Engineer: The target is a bacterial N(4)-acetylcytidine amidohydrolase: MSQSEITFFQRFEADILLGKKTITIRDESEKDYVPNSVVQVSTYEEGRWFCELKIQSVNAIKFSELSDFHATQENMTLSELKDIIQDIYPNIEKLYVISYEFIG

The starting binder is a nanobody: QLQLQESGPGLVKPSETLSLTCTVSGGSISSRYYYWGWIRQPPGKGLEWIGHIDHNGDTEYNPSLENRVTISVDTSKNQFSLKLSSVTAADTAVYYCARESLLKASRDSPSYRGQGTLVTVSS

Which site are we considering?

Analyst: On the target, it includes a hydrophobic patch of Met76, Ile84 and Ile88, bordered by acidic Glu74, Glu80 and Asp87. It also takes in Phe8 to Phe12, the strand from Ile23 to Arg26, and a loop carrying Glu45 and Glu46. All structures and binding effects here are computed from modelled interfaces, not measured. Numbering is sequential along each chain, with no antibody scheme, and the best binder so far is the template.

Engineer: Assume Arg99 to Gln, Leu103 to Thr and Ala105 to Tyr are introduced in the binder's CDR3 loop. Is binding predicted to drop?

Analyst: The template has no reliable placement, so the old contacts are unknown. Yes, it's predicted to drop. The variant's placement is also uncertain, leaving the cause open.

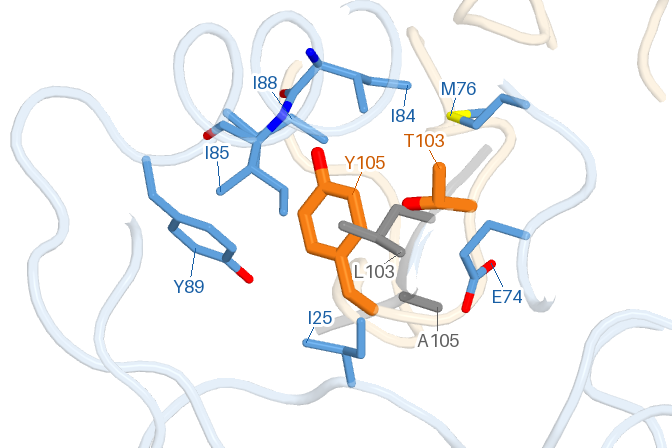
Ala105 to Tyr and Leu103 to Thr, old side chains gray and new ones orange, with target Met76, Ile84 and Ile88 in blue. In every panel, a dashed line is a polar contact in that particular model; some don't hold up in repeat predictions, and the text doesn't count them.

Engineer: How does Tyr33 to Asn in CDR1, with Arg99 to Tyr and Asp108 to Trp in CDR3, change affinity?

Analyst: It's predicted to stay about level, so the template stands. The new aromatics in CDR3 come with no settled binding mode.

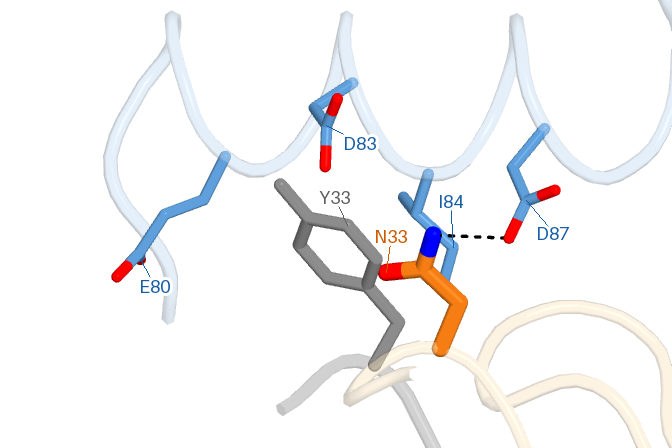
Tyr33 to Asn, with target Glu80, Asp83, Ile84 and Asp87.

Engineer: Claim: Ser101 to Arg with Ser106 to Asn, both in CDR3, makes a better binder. Agree or disagree?

Analyst: Disagree; it's predicted to bind worse. Both side chains grow, but there are no trustworthy contacts to show whether size matters.

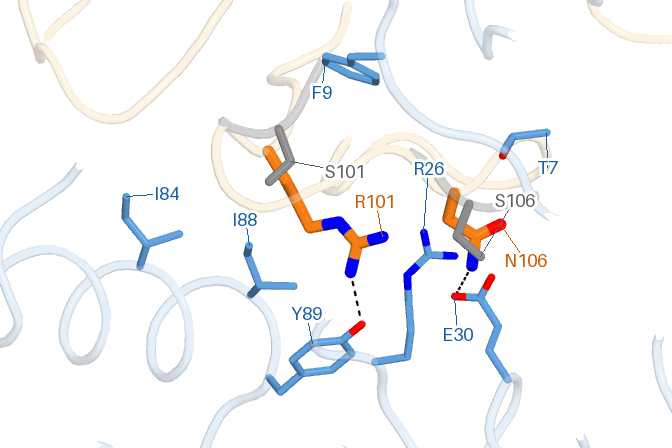
Ser101 to Arg and Ser106 to Asn, with target Phe9, Arg26 and Ile88.

Engineer: Tell me whether Tyr33 to Ile with Tyr34 to Arg, in CDR1, loses or gains affinity.

Analyst: It loses predicted affinity. Two aromatic rings go, though without a dependable pose I can't say what they contribute.

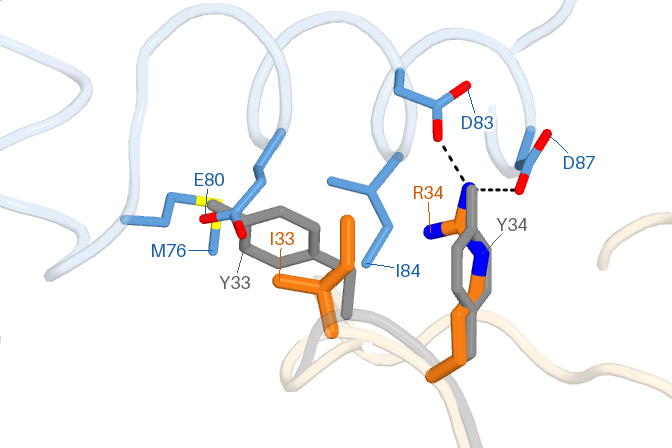
Tyr33 to Ile and Tyr34 to Arg, with target Met76, Ile84 and Asp87.

Engineer: Assume Tyr33 to Arg and Tyr34 to Pro instead. Is binding predicted to drop?

Analyst: Yes, it's predicted to drop. Proline could restrict the loop's backbone, but the placement stays unresolved and neither replacement is isolated.

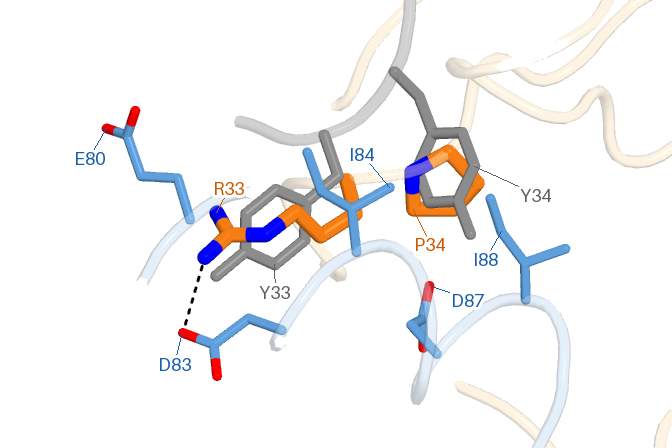
Tyr33 to Arg and Tyr34 to Pro, with target Asp83, Asp87 and Ile88.

Engineer: How does Glu60 to Arg in CDR2 change affinity? The glutamate's partners are unknown.

Analyst: It's predicted to raise it, and this becomes the template. A credible pose appears, with Arg60 hydrogen bonding to target Gln10 and resting against Glu45. A positive side chain probably suits that acidic target loop better than a negative one.

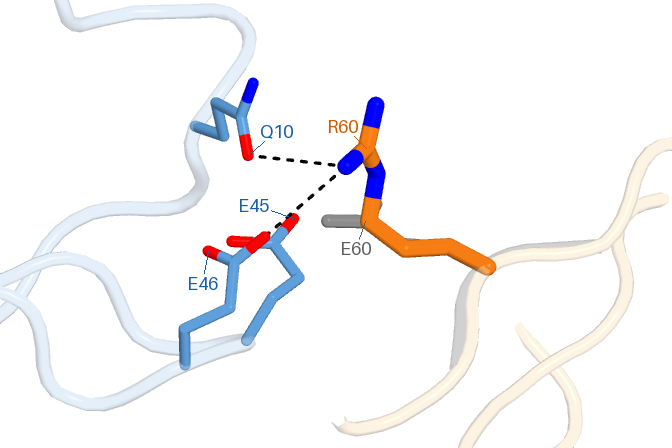
Glu60 to Arg, with target Gln10, Glu45 and Glu46.

Engineer: In CDR3, Leu103 touches target Glu74, Leu81, Ile84, Ile85 and Ile88, while Lys104 forms a salt bridge with target Asp27. Claim: Leu103 to Ile with Lys104 to Gln binds better. Agree or disagree?

Analyst: Agree, it's predicted to bind far better, and both carry forward. The binder shifts. Ile103 keeps those partners and adds target Met76. Gln104 lies against target Phe8, Phe9 and Phe12, hydrogen bonding to Phe9's backbone. Framework Trp49 also reaches target Gln10. Isoleucine's branching and glutamine's neutral amide may fit better, but their contributions can't be separated.

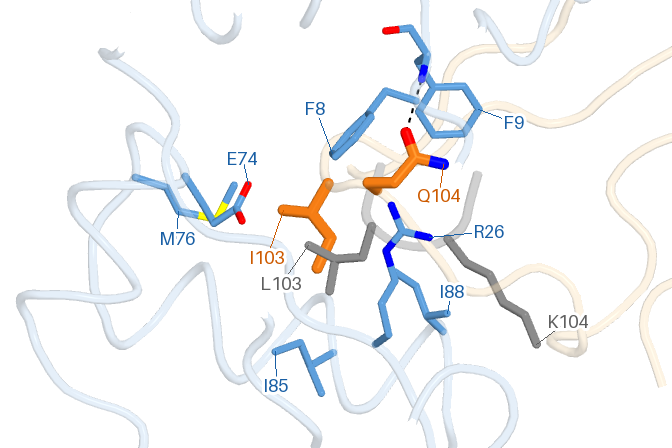
Leu103 to Ile and Lys104 to Gln, with target Phe8, Phe9, Met76 and Ile88.

Engineer: Ser101 touches target Ile88, and its backbone hydrogen bonds to target Arg11. Does Ser101 to Ala lose or gain affinity?

Analyst: Neither is predicted, so the template stays. Alanine preserves both contacts, suggesting that the hydroxyl is dispensable.

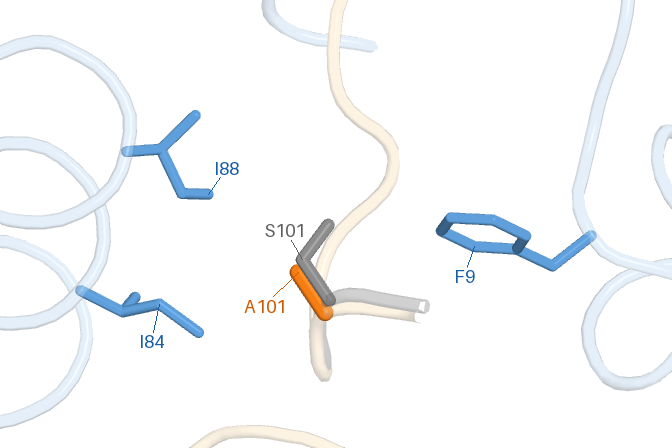
Ser101 to Ala, with target Phe9, Ile84 and Ile88.

Engineer: Tyr34 hydrogen bonds to target Asp87 and leans on both it and Ile88. Assume Tyr34 to Arg alone. Is binding predicted to drop?

Analyst: Yes, it's predicted to drop sharply, and the pose becomes unreliable. Although arginine could pair with an aspartate, it apparently can't replace a flat ring that packs while presenting a hydroxyl.

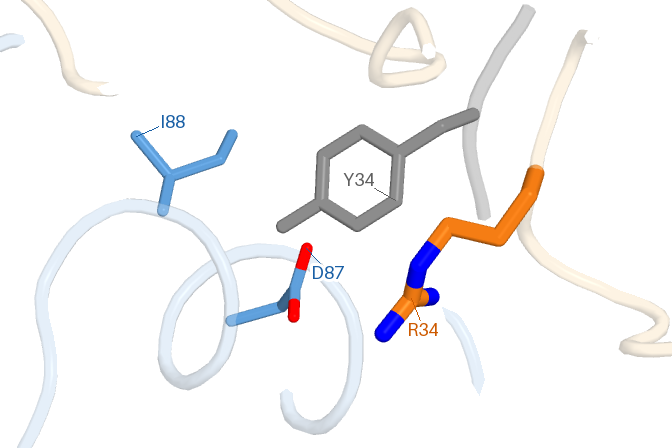
Tyr34 to Arg, with target Asp87 and Ile88.

Engineer: How does Gln104 to Asp change affinity, given the glutamine's place against the three target phenylalanines?

Analyst: It's predicted to lower it. Asp104 gains a salt bridge to target Lys21 and a hydrogen bond to Thr24, but sits near target Glu74. Binder Ser106 also loses its hydrogen bonds to target Asp27. Repulsion and the cost of burying a charge may outweigh the new bonds.

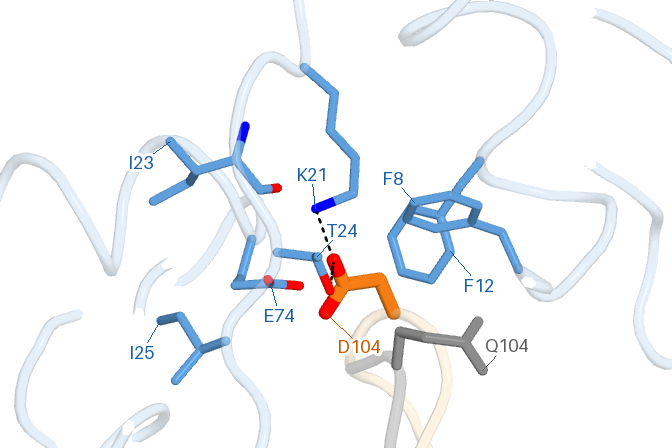
Gln104 to Asp, with target Lys21, Thr24 and Glu74.

Engineer: Tyr33 hydrogen bonds to target Asp83 and touches Ile84, while Tyr34 holds target Asp87 and Ile88. Claim: Tyr33 to Asp with Tyr34 to Asp binds better. Agree or disagree?

Analyst: Disagree; it's predicted to bind far worse, with no convincing placement left. The likely trouble is losing both rings while pointing two carboxylates at an acidic helix.

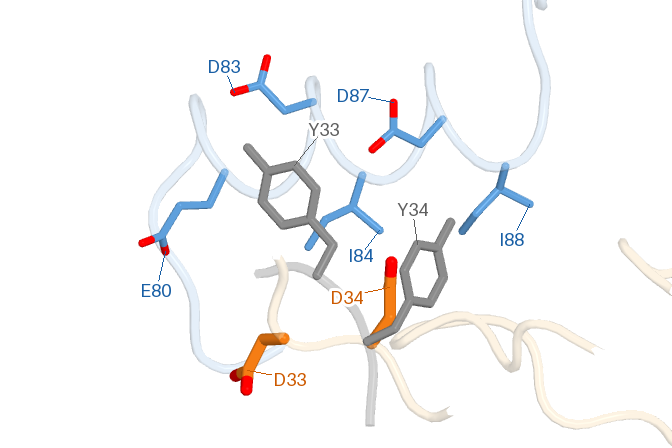
Tyr33 to Asp and Tyr34 to Asp, with target Glu80, Asp83 and Asp87.

Engineer: Leu102 touches target Ile84 and bonds through its backbone to target Arg11; Gln104 still meets the phenylalanines. Does Leu102 to Glu with Gln104 to Tyr lose or gain affinity?

Analyst: It loses a great deal of predicted affinity. Glu102 keeps target Ile84 but drops the backbone bond. Tyr104 contacts target Thr7, Phe8, Phe9 and Arg26 without glutamine's hydrogen bond. Charge against a hydrophobic patch, the bulky ring, or both could be responsible.

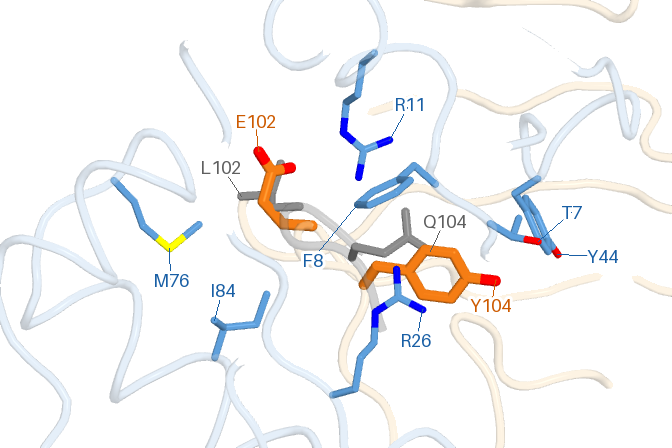
Leu102 to Glu and Gln104 to Tyr, with target Phe8, Arg11, Arg26 and Ile84.

Engineer: Assume Tyr33 to Leu, Ser101 to Ala and Leu102 to Ile. Between them, the old residues contact target Asp83, Ile84, Ile88 and Arg11. Is binding predicted to drop?

Analyst: No, it's predicted to rise, and all three enter the template. Leu33 meets target Met76 and Glu80, Ile102 also meets Met76, and Ala101 adds target Ile84. Gln104 trades its bond to target Phe9 for backbone hydrogen bonds with target Thr24 and Ile25. Better coverage of the methionine and pairing with the strand may explain the gain. Ala101 alone is neutral in the earlier trial, but no single replacement can take the credit.

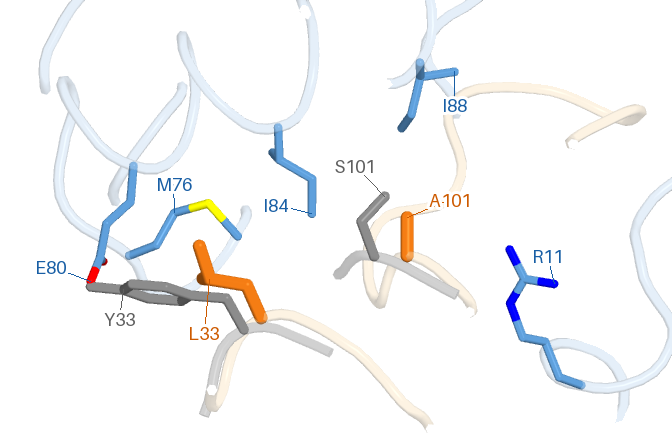
Ser101 to Ala and Tyr33 to Leu, with target Arg11, Met76, Glu80 and Ile84.

Engineer: Ile103 now contacts target Glu74, Met76, Ile84 and Ile88, while Asp108 only grazes target Phe9 and Tyr44. How does Ile103 to Leu with Asp108 to Tyr change affinity?

Analyst: It's predicted to lower it greatly. Leu103 reaches target Leu81 and Ile85 but loses Met76, and Tyr108 merely brushes target Tyr44. The binder moves, separating framework Leu47 from target Glu45 and Trp49 from target Gln10. Isoleucine's shape may matter, though the tyrosine could share the blame.

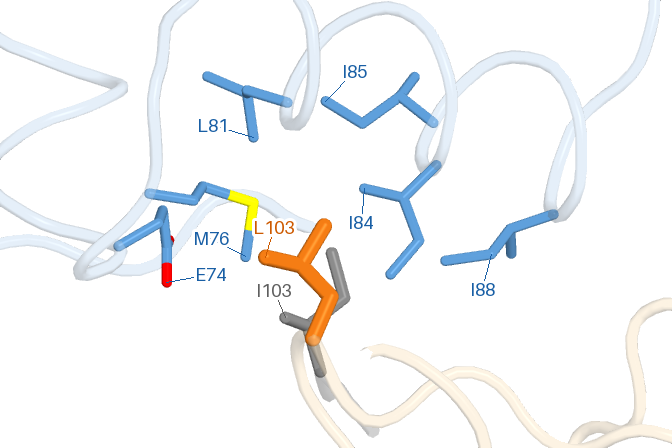
Ile103 to Leu, with target Met76, Leu81, Ile84 and Ile85.

Engineer: Leu33 rests on target Met76 and Glu80, Tyr34 engages target Ile84 and Asp87, and CDR2's His52 touches target Arg11. Claim: Leu33 to Ile, Tyr34 to Leu and His52 to Phe improve binding. Agree or disagree?

Analyst: Disagree; predicted binding is far worse, and the placement is no longer credible. Leucine can't supply Tyr34's hydrogen bond, which is a plausible cause, but this trial doesn't isolate it.

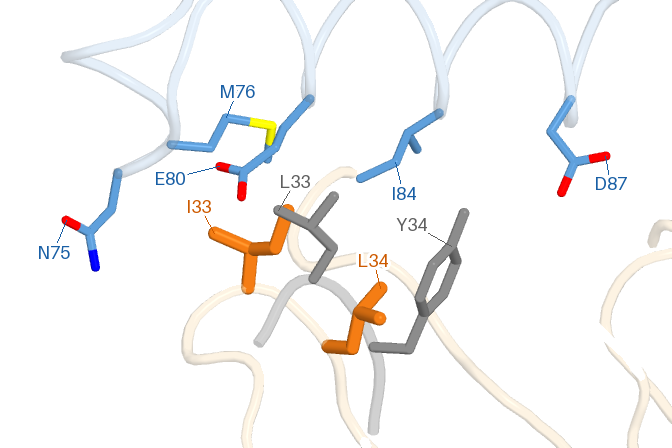
Leu33 to Ile and Tyr34 to Leu, with target Met76, Ile84 and Asp87.

Engineer: Tyr112, at the end of CDR3, hardly reaches target Asp87. Does Tyr112 to Asn lose or gain affinity?

Analyst: It loses predicted affinity. Asn112 makes no lasting target contact, and the binder shifts, with Leu33 leaving target Glu80 for Asp83 and Asp87. The tyrosine may support the loop's shape, since its direct contact explains little.

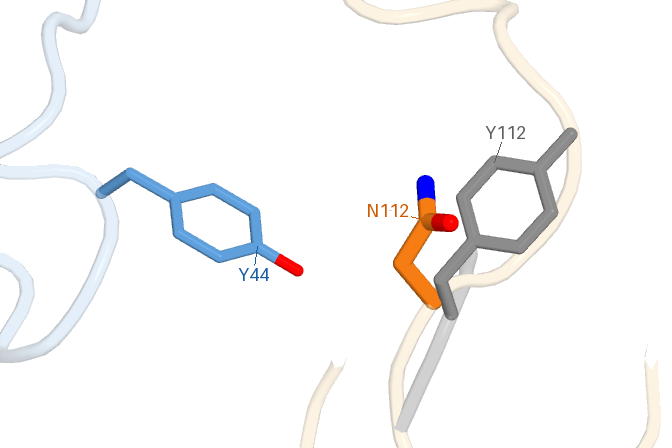
Tyr112 to Asn, with target Tyr44.

Engineer: Ala105 sits against target Ile88 and bonds through its backbone to target Tyr89; Asp108 and Tyr112 only skim the target. Assume Ala105 to Arg, Asp108 to Asn and Tyr112 to Ile. Is binding predicted to drop?

Analyst: Yes, it's predicted to drop steeply. In the altered pose, Arg105's backbone bonds to target Thr7 instead, Asn108 grazes target Glu30, and Ile112 has no steady partner. Arginine may be too large for alanine's spot, though losing Tyr112 could also contribute.

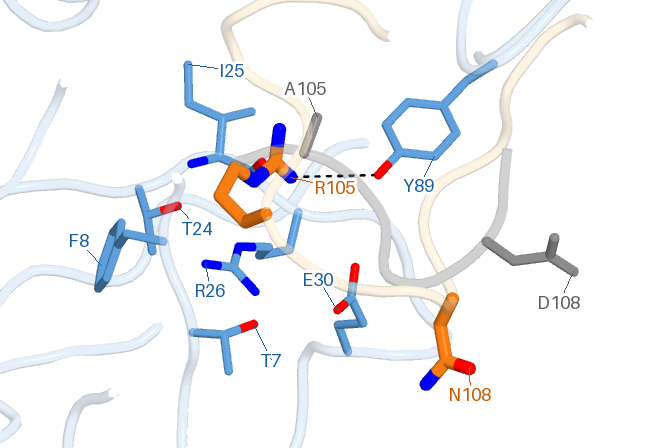
Ala105 to Arg and Asp108 to Asn, with target Thr7, Glu30 and Tyr89.

Engineer: Glu100 lies against target Arg11, Gln104 hydrogen bonds to target Ile23, Thr24, Ile25 and Tyr100, and Asp108 remains peripheral. How do Glu100 to Leu, Gln104 to Ile and Asp108 to Gly change affinity?

Analyst: They're predicted to lower it greatly. The binder repositions, with Leu100 on target Phe9 and Tyr44, Ile104 on target Ile88 and Tyr89, and Gly108 lacking a stable contact. Losing glutamine's hydrogen bonds is a likely contributor, but the other replacements may matter too.

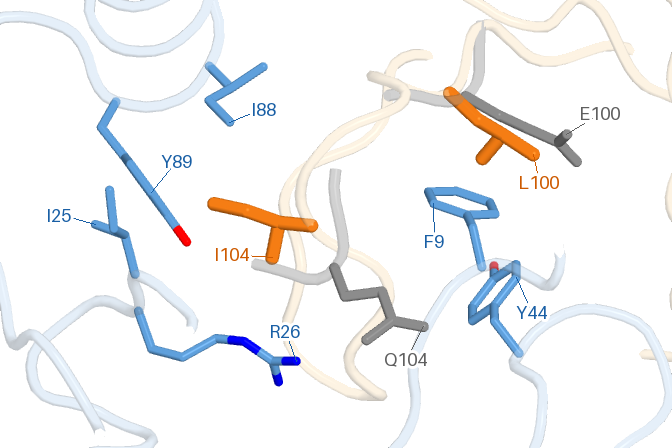
Gln104 to Ile and Glu100 to Leu, with target Phe9, Tyr44, Ile88 and Tyr89.

Engineer: Which design is best overall?

Analyst: The one carrying Tyr33 to Leu, Glu60 to Arg, Ser101 to Ala, Leu102 to Ile, Leu103 to Ile and Lys104 to Gln. It has a confidently modelled interface and is predicted to bind far better than the start: QLQLQESGPGLVKPSETLSLTCTVSGGSISSRLYYWGWIRQPPGKGLEWIGHIDHNGDTRYNPSLENRVTISVDTSKNQFSLKLSSVTAADTAVYYCAREAIIQASRDSPSYRGQGTLVTVSS

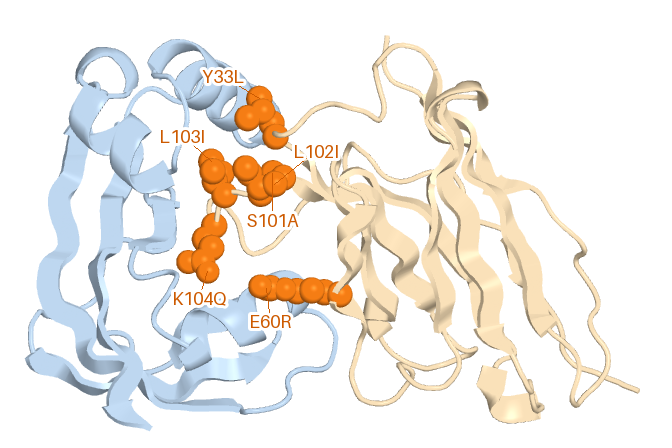
The final complex, target pale blue and binder pale orange, with side chains that differ from the start as orange spheres.

Engineer: What does this target want from a binder?

Analyst: The predictions favor aliphatic side chains over the target's Met76, Ile84 and Ile88 patch: Leu33, Ile102 and Ile103, with small residues at 101 and 105. They favor neutral Gln104 for hydrogen bonding along the target strand, and Tyr34 for combining packing with a bond to target Asp87. Several of these preferences rest on grouped replacements.

Around that core, they favor positive charge facing the target's acids. In the final model, binder Arg32, Arg60, Arg99 and Arg107 pair with target Glu80, Asp15, Asp87 and Glu30, respectively. Binder Tyr35, Trp49, His52 and Glu100 surround target Arg11.

They argue against acidic replacements in the 33 and 34 pair or at 104, and possibly at 102. They also disfavor giving up Tyr34, even for a complementary charge, or treating Tyr112 as expendable because it makes so little contact.